Interviewer: What surface does this nanobody cover on its target, a peroxiredoxin family protein from Sulfobacillus thermosulfidooxidans?

Designer: A patch of loops and adjoining helices, with both nonpolar and polar side chains. All structures and binding outcomes here are computed predictions, and none has been measured.

Interviewer: The target's sequence is: MQKVAIIASGENIDSAYKVLNIANAAATMDVQVIVFCTFGGLQMLFKDPQYPMIPLLEPFQDRLKDIPTVKELRESAMEMGVTFIACQMTMDLMGISADDLVDGITTAGATAFMEEALDADSTITF

The starting nanobody is: EVQLVESGGGVVQPGGSLRLSCVASRINIRTVVGAWYRQTPGNQRDWLATIAINDDTEYADSVKGRFTVSRDNAKNTVYLQMNSLRPEDTALYYCRDLLRGYWGQGTLVTVSS

Backbone model:
Amino acid sequence: MQKVAIIASGENIDSAYKVLNIANAAATMDVQVIVFCTFGGLQMLFKDPQYPMIPLLEPFQDRLKDIPTVKELRESAMEMGVTFIACQMTMDLMGISADDLVDGITTAGATAFMEEALDADSTITF
Amino acid sequence: EVQLVESGGGVVQPGGSLRLSCVASRINIRTVVGAWYRQTPGNQRDWLATIAINDDTEYADSVKGRFTVSRDNAKNTVYLQMNSLRPEDTALYYCRDLLRGYWGQGTLVTVSS
């Protein structure tokens, strides 16, 4: 089985969409997917992710109702077995606890992520 | 539109107190790492105080003991309580969400006789 490692670090909604669309696509192809969520990328792991509107998407905001939300894409990815790792350093730095995140999230540091990434066929960052 | 809006600035005498408010709209303050900065003309913005999501706080040495940052989740607001104000505290005060990188527009505080 092939493996893809993804680093999710971007704070904007477009970064979250990129991570989750690619993660869902890879999972549909029976690829093992590991997503390391650090800094702004941790936002998609909150129970109810809320993102500000960005200038790129402002003209299309009515059309965003017709596509899955970040929350829905994350839920789909988790149902397909995508592993999400919450960066422990980010959680410590910003005072985030496991109770702030959805259930089923592994908390770990960069070393644990790198152990997975060194065995991955592809590593992608957003 | 997601915004951070500062208010509560004004003119106060030395030794006085003032409370600044930073109201978040369209974002839950519970997920905000709130920070306060200030800026005088010709200088960079100086960090003053931070409140983490778990309400842990940190302060710059220049304001420690005089300023207190706090959060009210019910009002979707982060506060900066400023006591024992000095003329050198005169500045434009900014609220920032450190996680999302957004700034407010600023509120002016003037400490003078």

Numbering runs sequentially along each chain, without an antibody scheme. What does the binder substitution R100N do in CDR3?

Designer: The starting design, our template for now, has no reliable pose, so R100 has no defined partner. The mutant ranks lower. It cannot be placed confidently either, leaving no contacts to explain why.

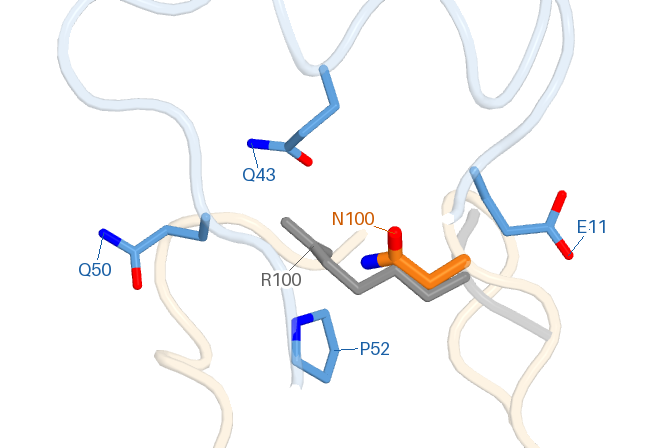
R100N near target E11, Q43, Q50 and P52, with the old side chain gray, the new one orange and target residues blue. Only one of the repeated predictions is pictured each time, with dashes for its possible hydrogen bonds; a bond that most other predictions lack is treated as absent in the text.

Interviewer: And a nonpolar side chain there, R100I?

Designer: Predicted binding is reduced, and the pose stays uncertain. Both replacements give up arginine's length and charge, but we cannot tell whether that is the cause.

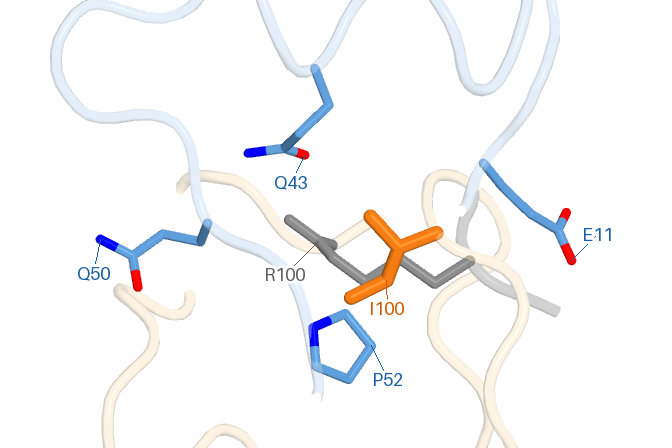
R100I beside target E11, Q43, Q50 and P52.

Interviewer: What about A52L, in CDR2?

Designer: A52 likewise has no assignable contacts. The modelled interaction gets much stronger, and a credible pose appears, with binder L52 against target M94. Leucine probably reaches nonpolar methionine surface that alanine is too short to cover. This mutant becomes the template.

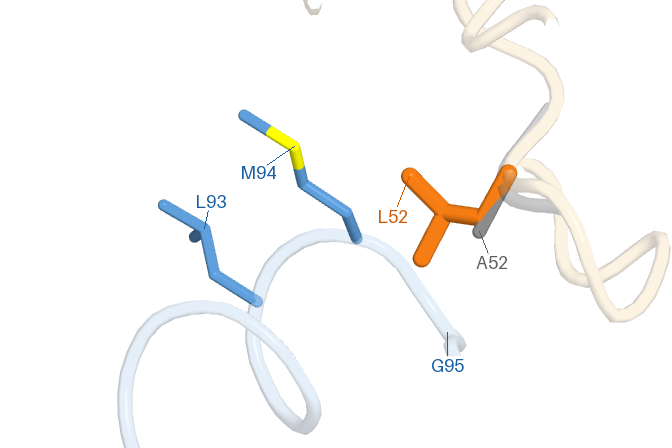
A52L with target L93, M94 and G95.

Interviewer: How does V33H in CDR1 fare?

Designer: Binder V33 also rests against target M94. With histidine, predicted binding is far weaker and there is no dependable pose. A larger, polar ring may fit poorly where a compact hydrocarbon meets the methionine.

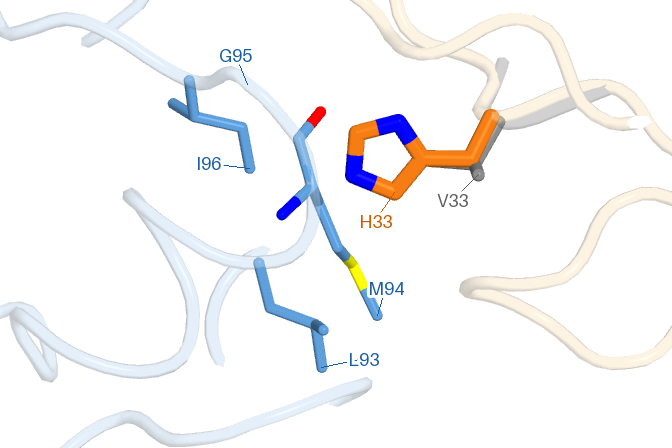
V33H laid onto the earlier design's pose, near target L93, M94, G95 and I96.

Interviewer: What happens with I27V, also in CDR1?

Designer: Binder I27 lies against target Q50. Predicted binding is essentially unchanged. Valine only grazes Q50, while binder I53 picks up target F46, so the small shifts may offset each other. The template keeps I27.

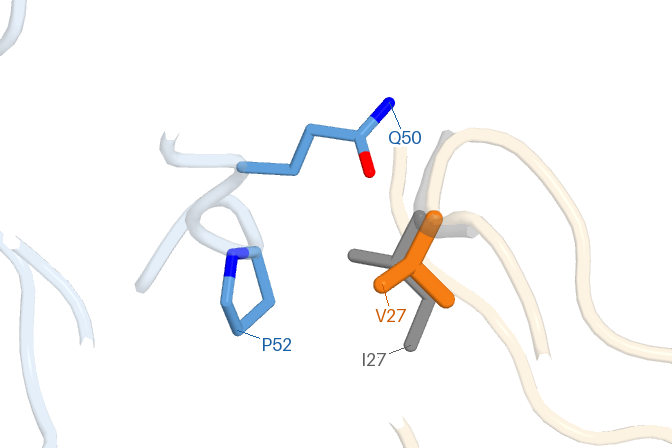
I27V alongside target Q50 and P52.

Interviewer: And L99N, in CDR3?

Designer: Binder L99 nestles among target Q43, F46 and M94. The mutant ranks far lower, and its placement becomes uncertain. Asparagine is close to leucine in size, so the likely problem is a polar amide against the greasy phenylalanine and methionine.

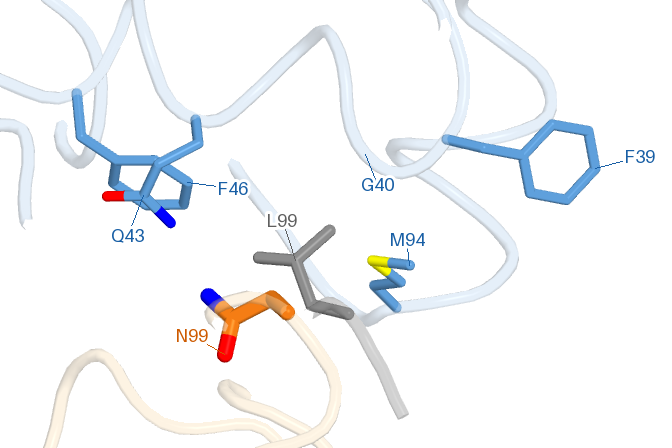
L99N among target F39, G40, Q43, F46 and M94.

Interviewer: Back in CDR2, what does L52F do?

Designer: It replaces the leucine lying on target M94, and the modelled interaction gets weaker. Phenylalanine still touches M94, so the contacts don't explain the drop. Perhaps a flat, rigid ring fits less snugly than leucine's branch.

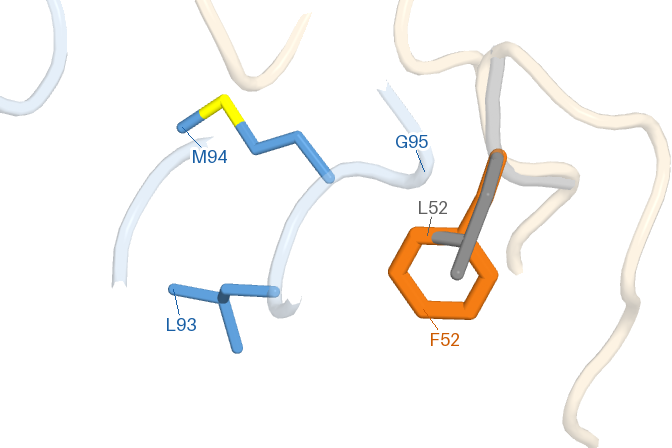
L52F next to target L93, M94 and G95.

Interviewer: What about Y102W, in CDR3?

Designer: Binder Y102 sits against target P52. Predicted binding is improved. Tryptophan keeps that contact, and binder R26 and I27 now meet the proline too. Aromatic faces pair well with proline rings, and the broader indole may help CDR1 settle around this one. The template now carries A52L/Y102W.

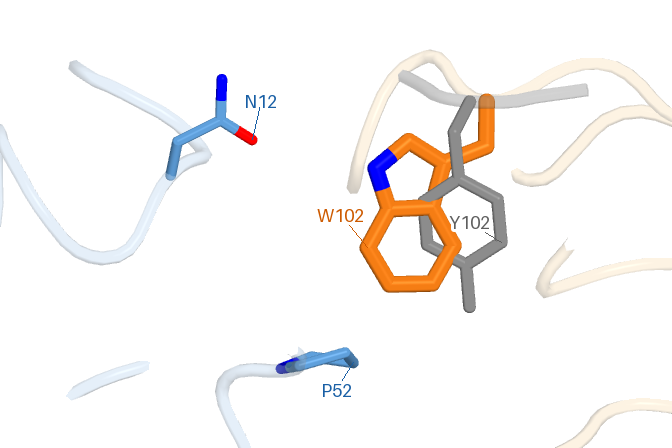
Y102W with target N12 and P52.

Interviewer: How does N54Y in CDR2 turn out?

Designer: Binder N54 lies against target G95, and their backbones share a hydrogen bond. Predicted binding is much weaker, with no trustworthy pose. Tyrosine could make the same backbone bond in principle, but its bulk may prevent the close approach, or the loop may need a turn that asparagine adopts more easily.

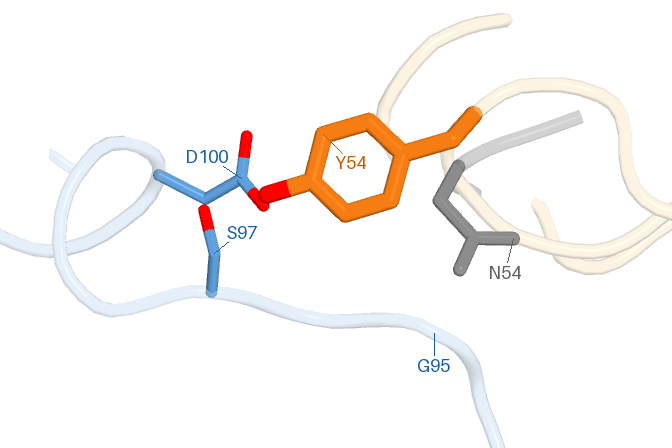
N54Y laid onto the earlier design's pose, near target G95, S97 and D100.

Interviewer: And R100Y, on this template?

Designer: Here binder R100 rests along target Q43 and hydrogen-bonds to it. The mutant ranks much lower and cannot be positioned with confidence. A stiff ring probably cannot reproduce the reach and bonding geometry of arginine.

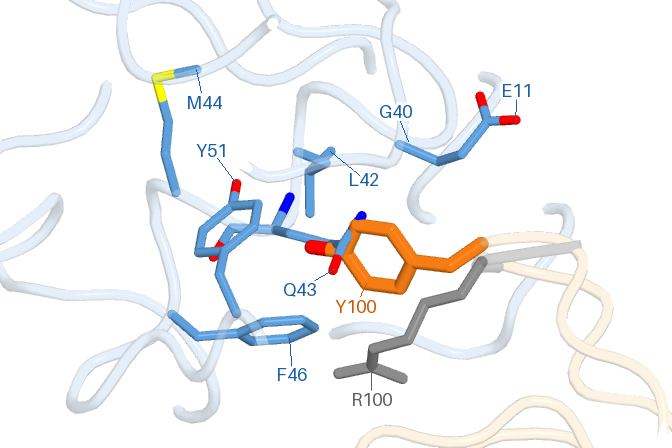
R100Y laid onto the earlier design's pose, with target residues including E11, Q43, F46 and Y51.

Interviewer: What does L52H give?

Designer: In this template, binder L52 covers target M94 and G95. The modelled interaction gets far weaker. Histidine still touches M94 and even hydrogen-bonds to the backbone of target L93, but the G95 contact goes, as does that between binder R26 and target P52. The new bond apparently cannot repay the loss of well-fitted nonpolar packing.

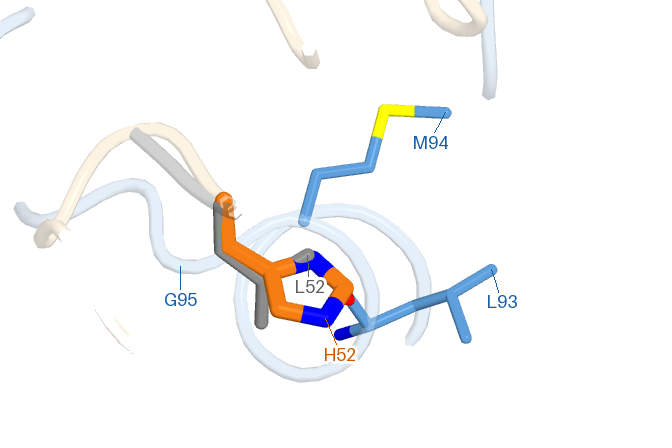
L52H beside target L93, M94 and G95.

Interviewer: Next door in the binder, what about I53F?

Designer: I53 leans on target I96 and makes a backbone-to-backbone hydrogen bond with target M94. Predicted binding is reduced. Phenylalanine keeps both and adds target F46, G95 and D100, while binder L52 loses G95. The ring may gain its contacts at the expense of its neighbour's fit.

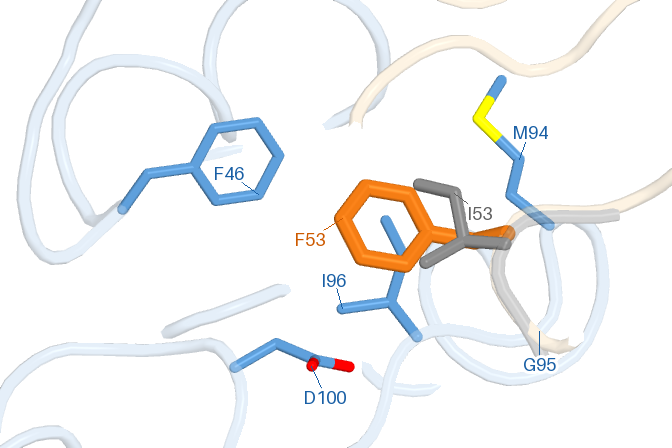
I53F among target F46, M94, G95, I96 and D100.

Interviewer: And the isomer, I53L?

Designer: Starting from the same I96 contact and M94 bond, this mutant ranks lower. Leucine retains both and also reaches target F46, so the contacts offer no explanation. The position of the side chain's branch may matter.

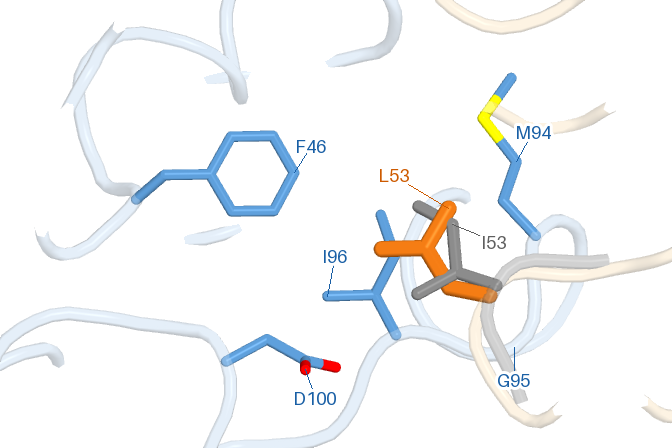
I53L with target F46, M94, G95, I96 and D100.

Interviewer: What about I53V, which branches where isoleucine does?

Designer: It takes one carbon from the side chain that meets target I96, and predicted binding is weaker. The I96 contact and the M94 bond both survive. Taken together, the three replacements suggest that this spot suits isoleucine's particular combination of length and shape.

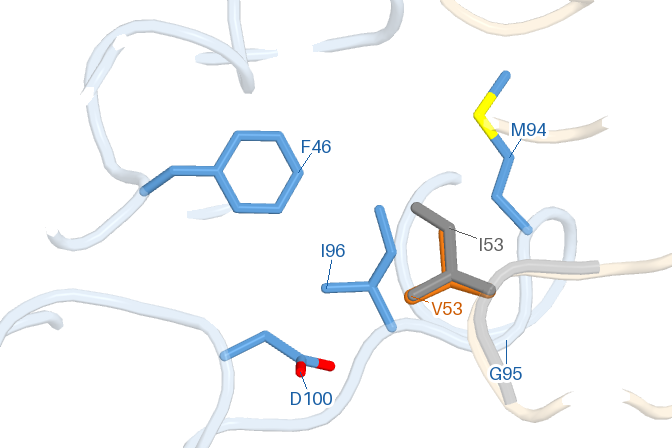
I53V near target F46, M94, G95, I96 and D100.

Interviewer: How does R100Q fare?

Designer: It replaces the arginine bonded to target Q43. The modelled interaction gets much weaker, and no reliable pose remains. Glutamine can form hydrogen bonds, but it is shorter and neutral. Asparagine, isoleucine and tyrosine also ranked below arginine, so its reach, its charge or both probably matter.

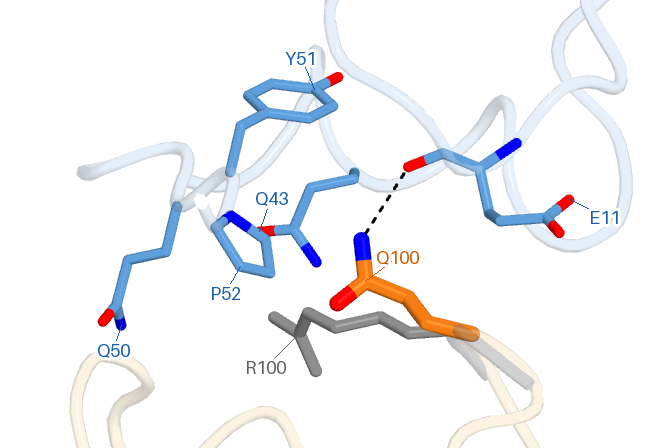
R100Q beside target E11, Q43, Q50, Y51 and P52.

Interviewer: And R26G, in CDR1?

Designer: Binder R26 lies against target P52. With glycine, predicted binding is reduced. The position loses the proline and just brushes target Q50. Removing the side chain likely costs packing and may loosen the loop.

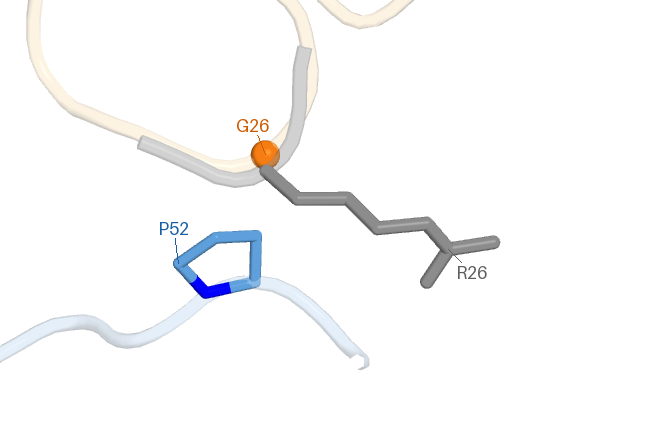
R26G with target P52.

Interviewer: What does D55G do, in CDR2?

Designer: Binder D55 has no persistent target partner. Predicted binding stays about the same. Glycine has no such partner either, which fits a position contributing little to the interface. The template keeps D55.

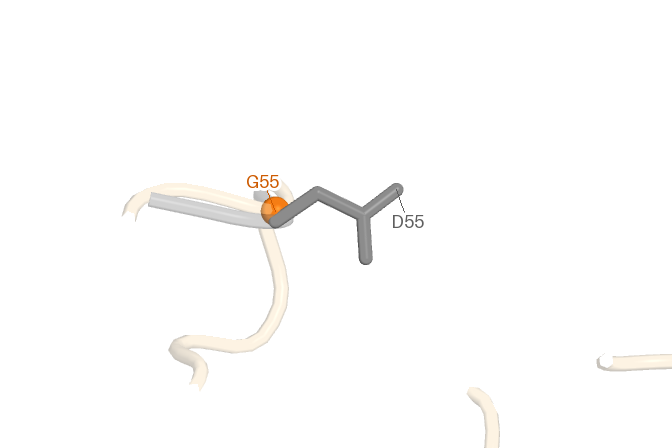
D55G, with no target residue close enough to be drawn.

Interviewer: Which design comes out best overall?

Designer: The A52L/Y102W mutant, which ranks far above the start and has a confidently predicted interface. Its sequence is: EVQLVESGGGVVQPGGSLRLSCVASRINIRTVVGAWYRQTPGNQRDWLATILINDDTEYADSVKGRFTVSRDNAKNTVYLQMNSLRPEDTALYYCRDLLRGWWGQGTLVTVSS

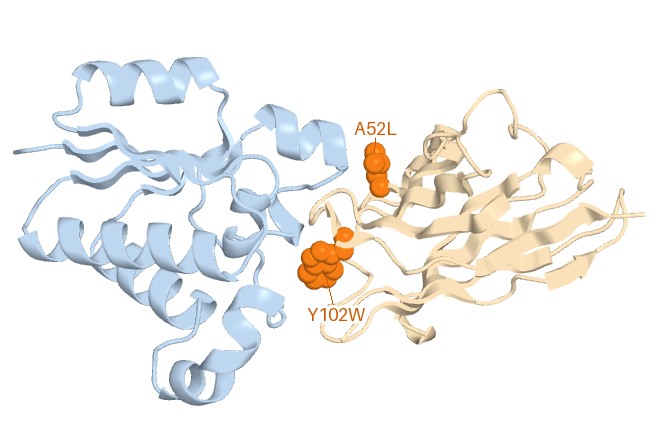
The whole final complex, with the target pale blue, the binder pale orange and the side chains that differ from the start as orange spheres.

Interviewer: So what does this target want from a binder?

Designer: The predictions favor aliphatic side chains around target M94: binder V33, L52 and L99, with L99 also covering target F46 and Q43. Beside them, binder I53 and N54 make backbone hydrogen bonds to target M94 and G95, and isoleucine is the preferred partner for target I96. Target Q43 is best served by a long, charged hydrogen-bond donor, binder R100. Target P52 favors the broad aromatic face of binder W102, with R26, I27 and framework Q3 gathered around it. Binder N28 and T31 add contacts to target Q50 and F46, though they, like Q3, are untested.

The predictions argue against polar replacements at binder positions 33, 52 and 99, aromatic rings at 52 through 54, replacing R100, and stripping the side chain from 26. Valine at 27 and glycine at 55 are tolerated. Above all, they favor a close fit, since an extra contact or hydrogen bond can accompany weaker predicted binding.